# Nanobody design against a Paracoccaceae phage tail protein

Target, a phage tail protein from Paracoccaceae (possibly a single domain): MKRSLMRWALTLEGPVSVPDGAGGAIAGWQARGVVHASLEPLTGREALAGAAGVSRVPYRIIVAAAPEGAPSRPGPRDRFRHGTRVFEILAVSAVGAAGQFLECRAIEEVTV

Starting nanobody binder, numbered sequentially along the chain: QVQLQESGGGLVQAGGSLTLSCAVSGLTFSFSTMGWFRQAPGKEREFVAAILSATGTTYYTDSVKGRFTISRDNAKNTVFLQMNSLKPEDTAVYYCAALRPTSGYSISRPEDYAYWGQGTQVTVSS

Computed backbone of the complex, before any changes:
């Protein structure tokens, strides 16, 4: 995987807990940095079923492997953002001969 | 090295206004979720307001909603707290803080904040 194929600038966001005013909590989001990524829809795969009027499109997103613990290292509870587009990360694995990349399997919900 | 420095505190009559500022250095400010906390004598430090780094979304504790506004200026690496309609119960030392940058932290918990300013006193007389 060559770095020149990582043409997308995505914002990495992690969940934070926000009080909802009723004794519970809801998710907010904290931006942790911009990462450069390849962004590939999984063509030839059936879109996952979602709520009515929503389609869930799977993606393979490849980024450079930031060090463990770095704010810019994606994890499975994080998401990527590009403008209004949001890609929820479901799984992260090291790829490449020396583990120099992370493959993030992600889902984008698209209104149909 | 990270530094947070509050300013703008002072003595004010009830119903008055103050603007607190917090200058931030040593962080990538645009990716820092910022909060304001306050501590009255004999009480625990309590959450006042936060501004999230992702969307700039703001949150407030119930007792200050509609009276206080948190904002940020990324060009000046500064977070602000505009305090209007001040009440004697707002009297406290006000602290600026930066949330830990990883997942799973609460904006309302002081222990989840990694960096703190020295505080600025706000005193509201009746």
């Amino acid at each position: 995987m060559k770095r020149s194929l990582m043409r997308w600038a995505l914002t990495l966001e992690g969940p934070v807990s926000v009080p909802d005013g009723a004794g519970g909590a809801i998710a907010g989001w904290q931006a942790r940095g911009v990462v450069h990524a390849s962004l590939e829809p999984l063509t030839g795969r059936e879109a996952l079923a979602g709520a009515a009027g929503v389609s869930r499109v799977p993606y393979r997103i490849i980024v450079a492997a930031a060090p463990e613990g770095a704010p810019s290292r994606p994890g499975p509870r994080d998401r990527f953002r590009h403008g209004t587009r949001v890609f929820e990360i479901l799984a992260v694995s090291a790829v490449g001969a020396a583990g120099q990349f992370l493959e993030c399997r992600a889902i984008e919900e698209v209104t149909v | 090295q990270v530094q947070l420095q509050e300013s703008g505190g002072g003595l004010v009559q009830a119903g008055g206004s103050l603007t607190l500022s917090c200058a931030v250095s040593g962080l990538t400010f645009s990716f820092s979720t910022m909060g304001w906390f306050r501590q009255a004598p004999g009480k625990e430090r309590e959450f006042v307001a936060a501004i999230l780094s992702a969307t700039g979304t703001t949150y407030y504790t119930d007792s200050v909603k509609g009276r206080f506004t948190i904002s940020r200026d990324n060009a000046k690496n500064t977070v602000f707290l505009q305090m209007n309609s001040l009440k004697p119960e707002d009297t406290a030392v006000y602290y600026c803080a930066a949330l830990r940058p990883t997942s799973g932290y609460s904006i309302s918990r002081p222990e989840d904040y990694a960096y703190w300013g020295q505080g600025t006193q706000v005193t509201v007389s009746s």

All structures and changes in binding came from computation, not experiment.

## 1. Swaps in CDR3

L99I, T102Q, S103W and S106T together were predicted to diminish binding sharply. Binder L99 had rested on target V16 and S103 on target P15, while T102 and S106 only grazed the target. The variant could not be placed reliably. Tryptophan may have crowded the loop, but its effect was not isolated.

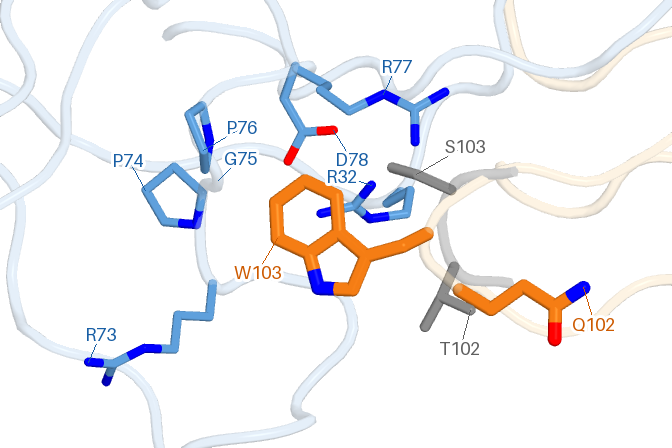
S103W and T102Q overlaid on the earlier pose near target R32, R77 and D78, with old side chains gray, new ones orange and target residues blue. In every panel, a dashed line is a polar contact in that particular model; the text counts only contacts that most of the models share.

## 2. Swaps in CDR3

With R100L, S103Q, S106L and I107S, predicted affinity was far lower, and no dependable pose emerged. The binder's R100 backbone had hydrogen-bonded to target Q30. Binder I107 had covered target V16, V18 and P19 and formed a backbone pairing with target S17. No single swap could be blamed.

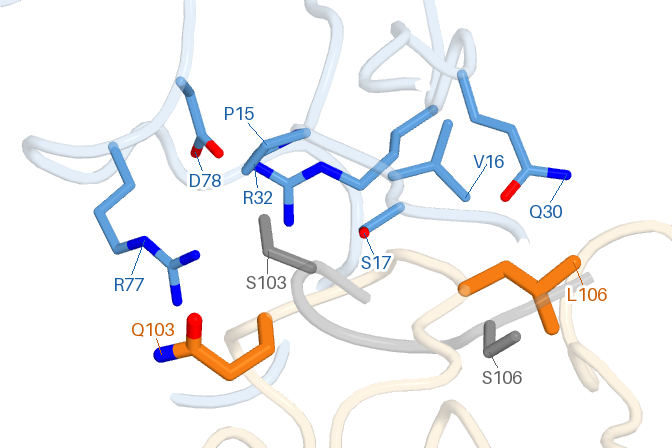
S103Q and S106L near target P15, V16, S17 and R32.

## 3. A swap in CDR2

S53T underperformed the incumbent in silico. Binder S53 had hydrogen-bonded to the backbone of target A31. Threonine retains the hydroxyl but adds a methyl, which may have fitted poorly among these particular neighbors; the pose was too uncertain to tell.

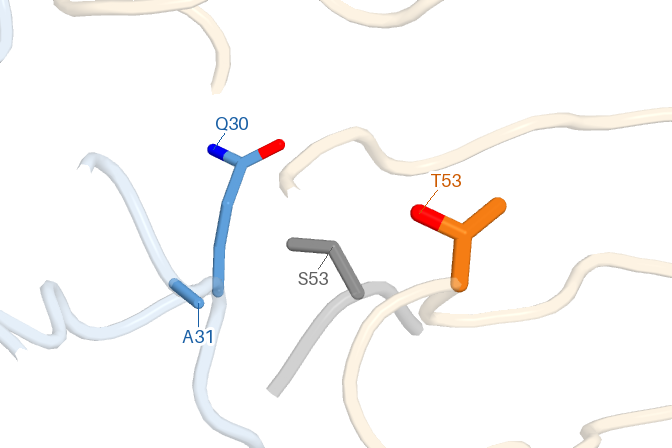
S53T overlaid on the earlier pose beside target Q30 and A31.

## 4. Swaps in CDR2 and CDR3

The combination of L52K, L99T, T102S and S108G was far inferior by the score and lacked a credible pose. Binder L52 had lain against target V16 and G28, L99 against target V16, and S108 against target P19. Exchanging leucines for charged or polar side chains plausibly ill suited this nonpolar surface.

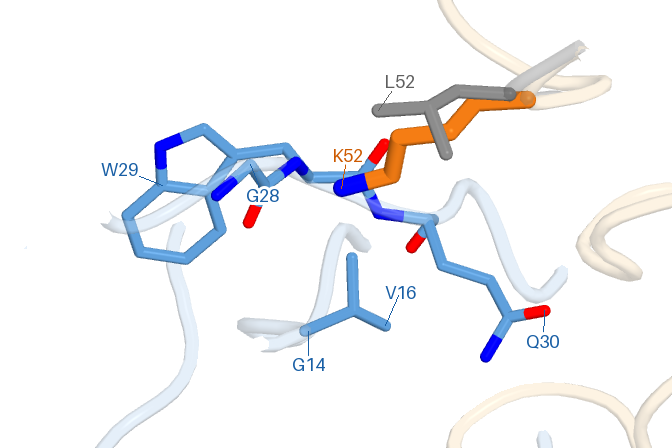
L52K overlaid on the earlier pose near target V16, G28 and W29.

## 5. Swaps across the CDRs

F31Y, S53E, Y105G and I107V lowered predicted affinity greatly, leaving the pose unresolved. Binder F31 had spanned target A31 through V34, and Y105 and I107 had paired with the backbone of target S17. Glutamate cannot normally donate a hydrogen bond as serine can, and glycine may have loosened CDR3.

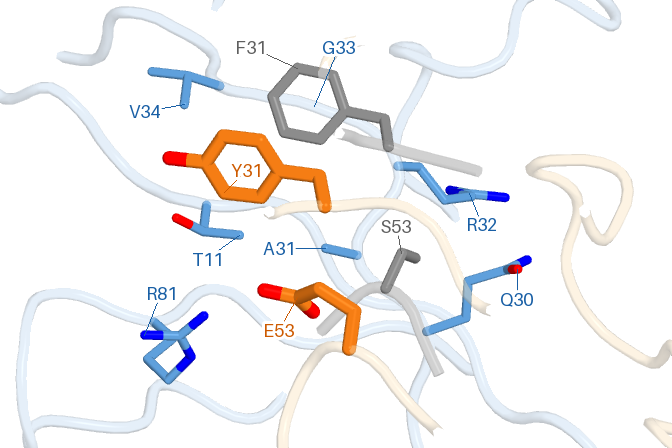
F31Y and S53E near target Q30, A31, R32, G33 and V34.

## 6. A swap in CDR3

P101W alone was predicted to diminish binding severely. Binder P101 had nestled against target P71, whereas the tryptophan variant had no trustworthy placement. Proline is compact and restrains the backbone, so added bulk, lost rigidity or both may have been responsible.

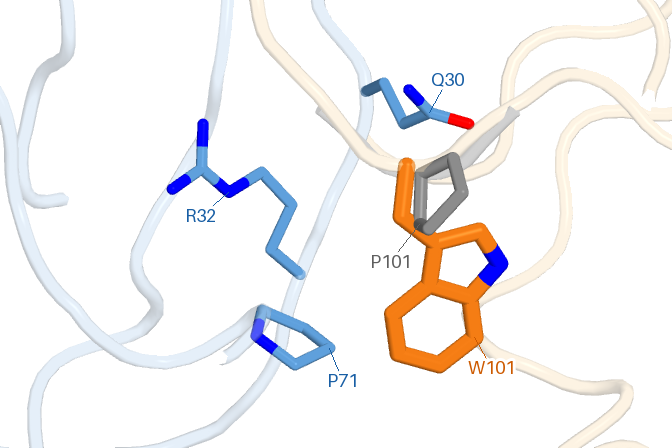
P101W near target Q30, R32 and P71.

## 7. Swaps in CDR3

S106G with I107F fell far behind the incumbent in silico and gave no settled pose. Binder S106 had only brushed target S17. A flexible glycine beside a bulky ring may have disturbed the backbone pairing between binder position 107 and that residue.

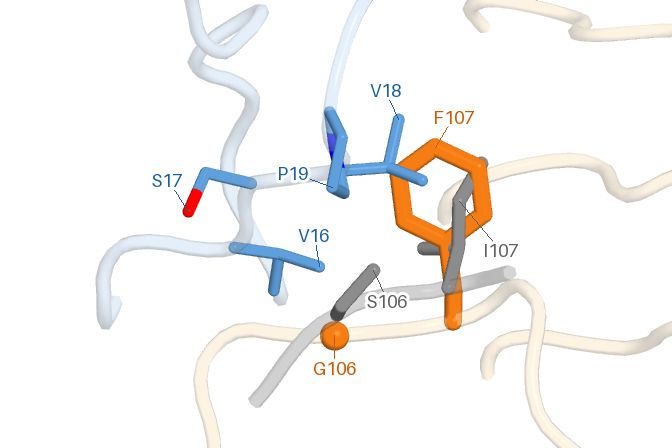
I107F and S106G beside target V16, S17, V18 and P19.

## 8. A swap in CDR1

Predicted affinity was much lower with T33N. Binder T33 had both touched and hydrogen-bonded to target Q30. Asparagine is also polar but lacks threonine's compact, branched shape, which may have mattered, although the variant could not be positioned with confidence.

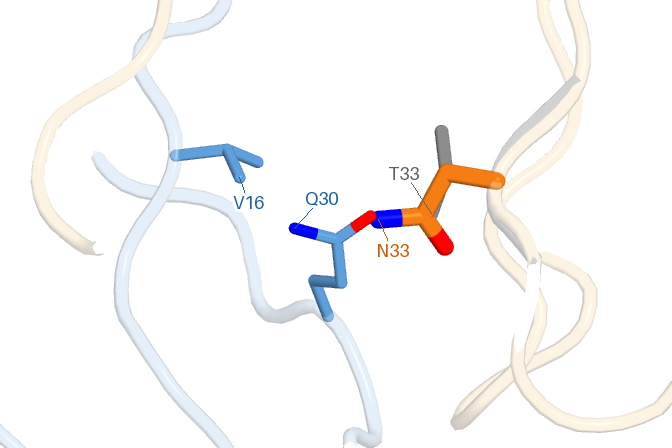
T33N overlaid on the earlier pose near target V16 and Q30.

## 9. Swaps in CDR1 and CDR3

S30R and I107A were predicted to boost binding, and this variant became the incumbent. Binder R30 grazed target V34, where serine had made no lasting contact. Binder A107 gave up isoleucine's packing on target V16, V18 and P19 but kept the backbone bond to target S17, suggesting that the large side chain was dispensable. Binder L52 shifted from target V16 to V18. Neither swap could be credited alone.

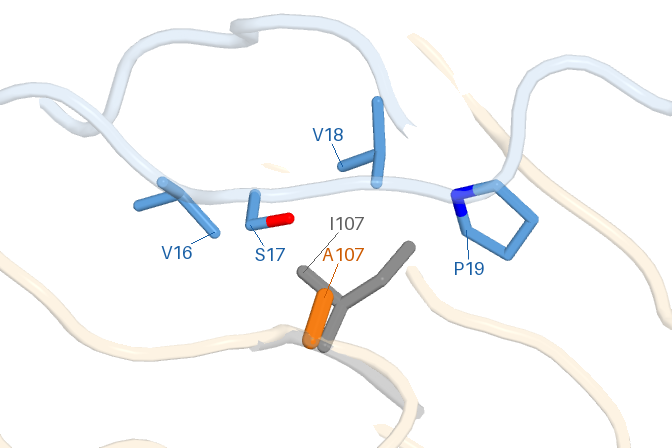
I107A beside target V16, S17, V18 and P19.

## 10. A swap in CDR3

Y105Q was superior by the score and was carried forward. Like tyrosine, glutamine at binder position 105 bonded to target S17 backbone to backbone. The aromatic ring appeared unnecessary, but the unchanged contacts did not explain the gain.

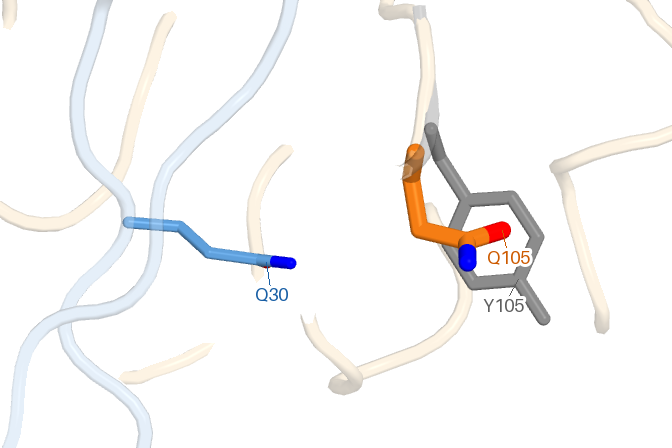
Y105Q shown with target Q30.

## 11. Swaps across the CDRs

F31V, L52Y, Y59L and L99G underperformed by a wide margin in silico, with no reliable pose. Binder L52 and Y59 had flanked target V18. Shrinking binder F31 and L99 probably withdrew nonpolar cover from target A31 through V34 and from target V16, though the effects were inseparable.

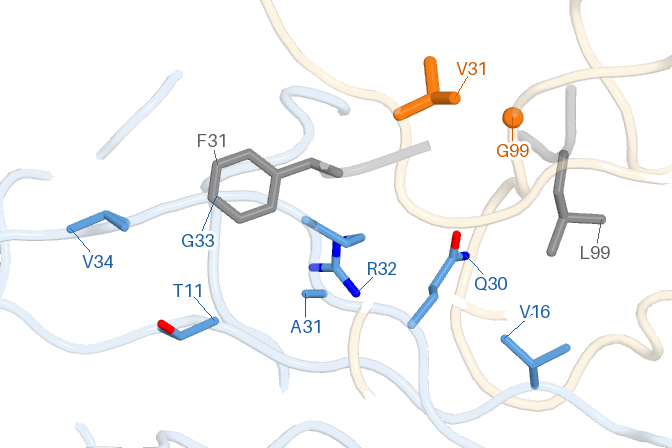
F31V and L99G overlaid on the earlier pose near target V16 and A31 through V34.

## 12. Swaps in CDR1 and CDR2

F31Y with Y59I was predicted to diminish binding. Binder Y31 still lay along target A31, R32 and G33 but no longer reached V34. Binder I59 retained contact with target V18, while L52 lost it. A new backbone bond between binder A54 and target W29 apparently did not compensate.

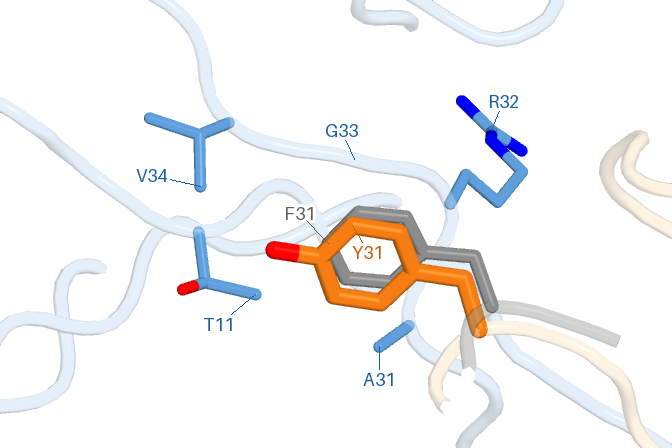
F31Y near target T11 and A31 through V34.

## 13. A swap in CDR3

T102Y left predicted affinity essentially unchanged and was not retained. Binder Y102 kept the backbone hydrogen bond to target Q30 that T102 made in the incumbent, and added a bond to the backbone of target G69. An exposed hydrogen bond often gains little because it replaces one with water.

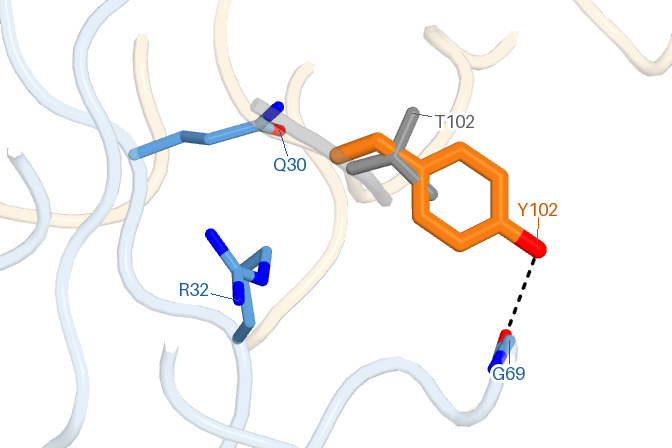
T102Y near target Q30, R32 and G69.

## 14. Swaps across the CDRs

S32H, S53T, A54S and S106A together outperformed the incumbent in silico and were all kept. Binder T53 hydrogen-bonded to target Q30 through backbone and side chain, replacing serine's bond to target A31. Binder S54 lost alanine's packing on target E13 and W29, but hydrogen-bonded to target Q30 and the A31 backbone. Binder R30 gained a backbone bond to target Q30, whereas H32 and A106 made only glancing contacts.

Binder R100 lost its bond to target Q30, S103 its bond to target R32, and L52 its contact with target V18. The reorganized polar network plausibly outweighed these losses. Since S53T alone had scored lower in step 3, its effect may depend on its neighbors.

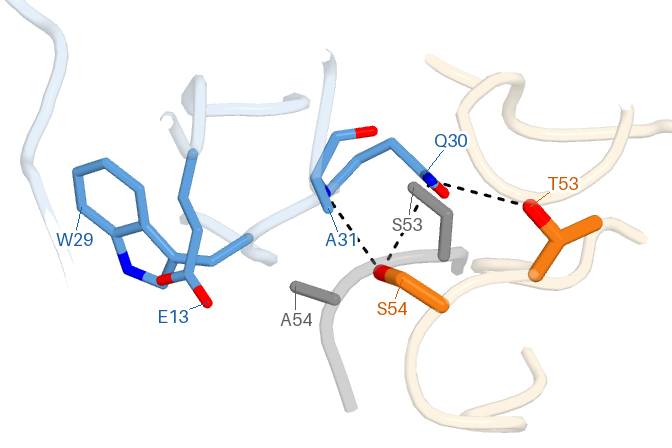
A54S and S53T near target E13, W29, Q30 and A31.

## 15. Swaps in CDR1 and CDR3

T33V with L99F was about level by the score, so the incumbent stayed. Binder V33, shaped like threonine, touched target Q30 without the hydrogen bond, and F99 took over leucine's contact with target V16. Binder R100 settled against target R32 and P71, while P101 moved from target P71 to Q30. This repacking may have offset the lost bond.

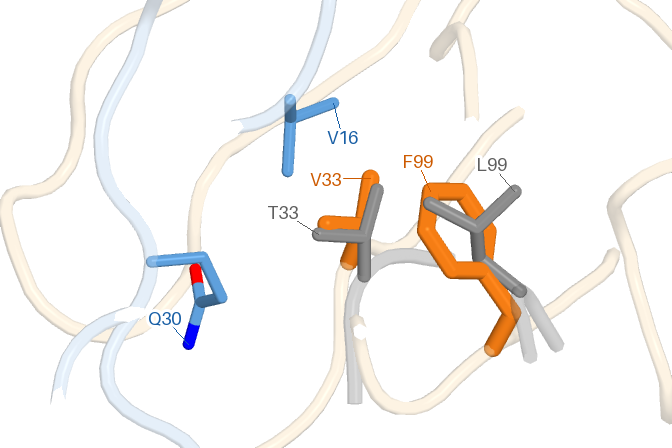
T33V and L99F beside target V16 and Q30.

## 16. Swaps across the CDRs

F31W, L52Y, T102Q and S103E were predicted to diminish binding drastically, and no convincing pose remained. Binder F31 had lain along target A31 to G33, L52 against target G28, and S103 against target P15. Larger side chains may have overfilled these close contacts.

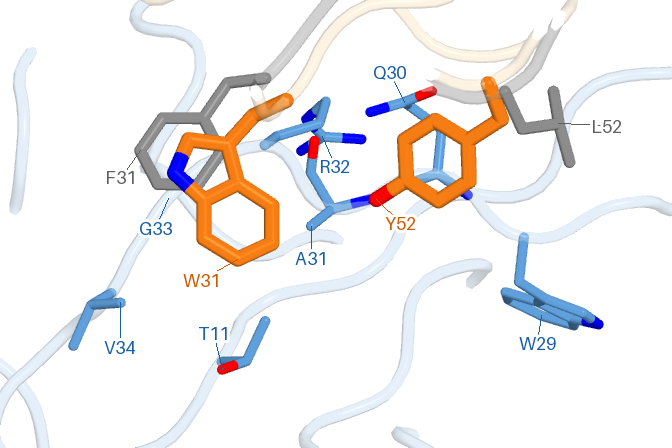
F31W and L52Y overlaid on the earlier pose near target W29 through V34.

## Final design

The best design came from step 14 and carried S30R, S32H, S53T, A54S, Y105Q, S106A and I107A. Its predicted affinity was far higher than at the start, and its interface was modelled with confidence.

Final sequence: QVQLQESGGGLVQAGGSLTLSCAVSGLTFRFHTMGWFRQAPGKEREFVAAILTSTGTTYYTDSVKGRFTISRDNAKNTVFLQMNSLKPEDTAVYYCAALRPTSGQAASRPEDYAYWGQGTQVTVSS

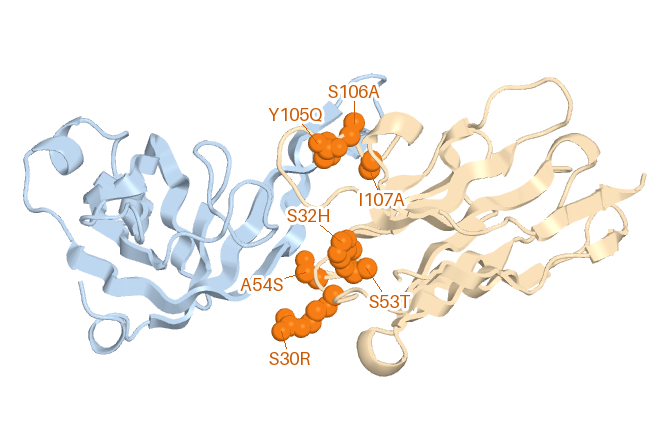
The whole final complex, with the target pale blue, the binder pale orange and side chains differing from the start as orange spheres.

## What the predictions favored

The predictions favored small hydroxyl-bearing side chains around target Q30 and A31, supplied by binder T33, T53 and S54 and supported by the R30 backbone. Along the target's S17 strand they favored backbone pairing through binder positions 105 and 107, where glutamine and alanine sufficed.

Packing came from binder F31 on target A31 to G33, L52 on target G28, Y59 on target V18 and P19, and L99 on target V16. Compact residues suited the target's prolines, with binder P101 on target P71 and S103 on target P15. Tyrosine at binder position 102, or valine at 33 paired with phenylalanine at 99, was tolerated without predicted gain.

The clearest swaps to avoid were P101W and T33N, each strongly disfavored alone. Variants that replaced binder F31 or L52, enlarged S103 or put glycine into CDR3 also had lower predicted affinity, though always with other swaps present.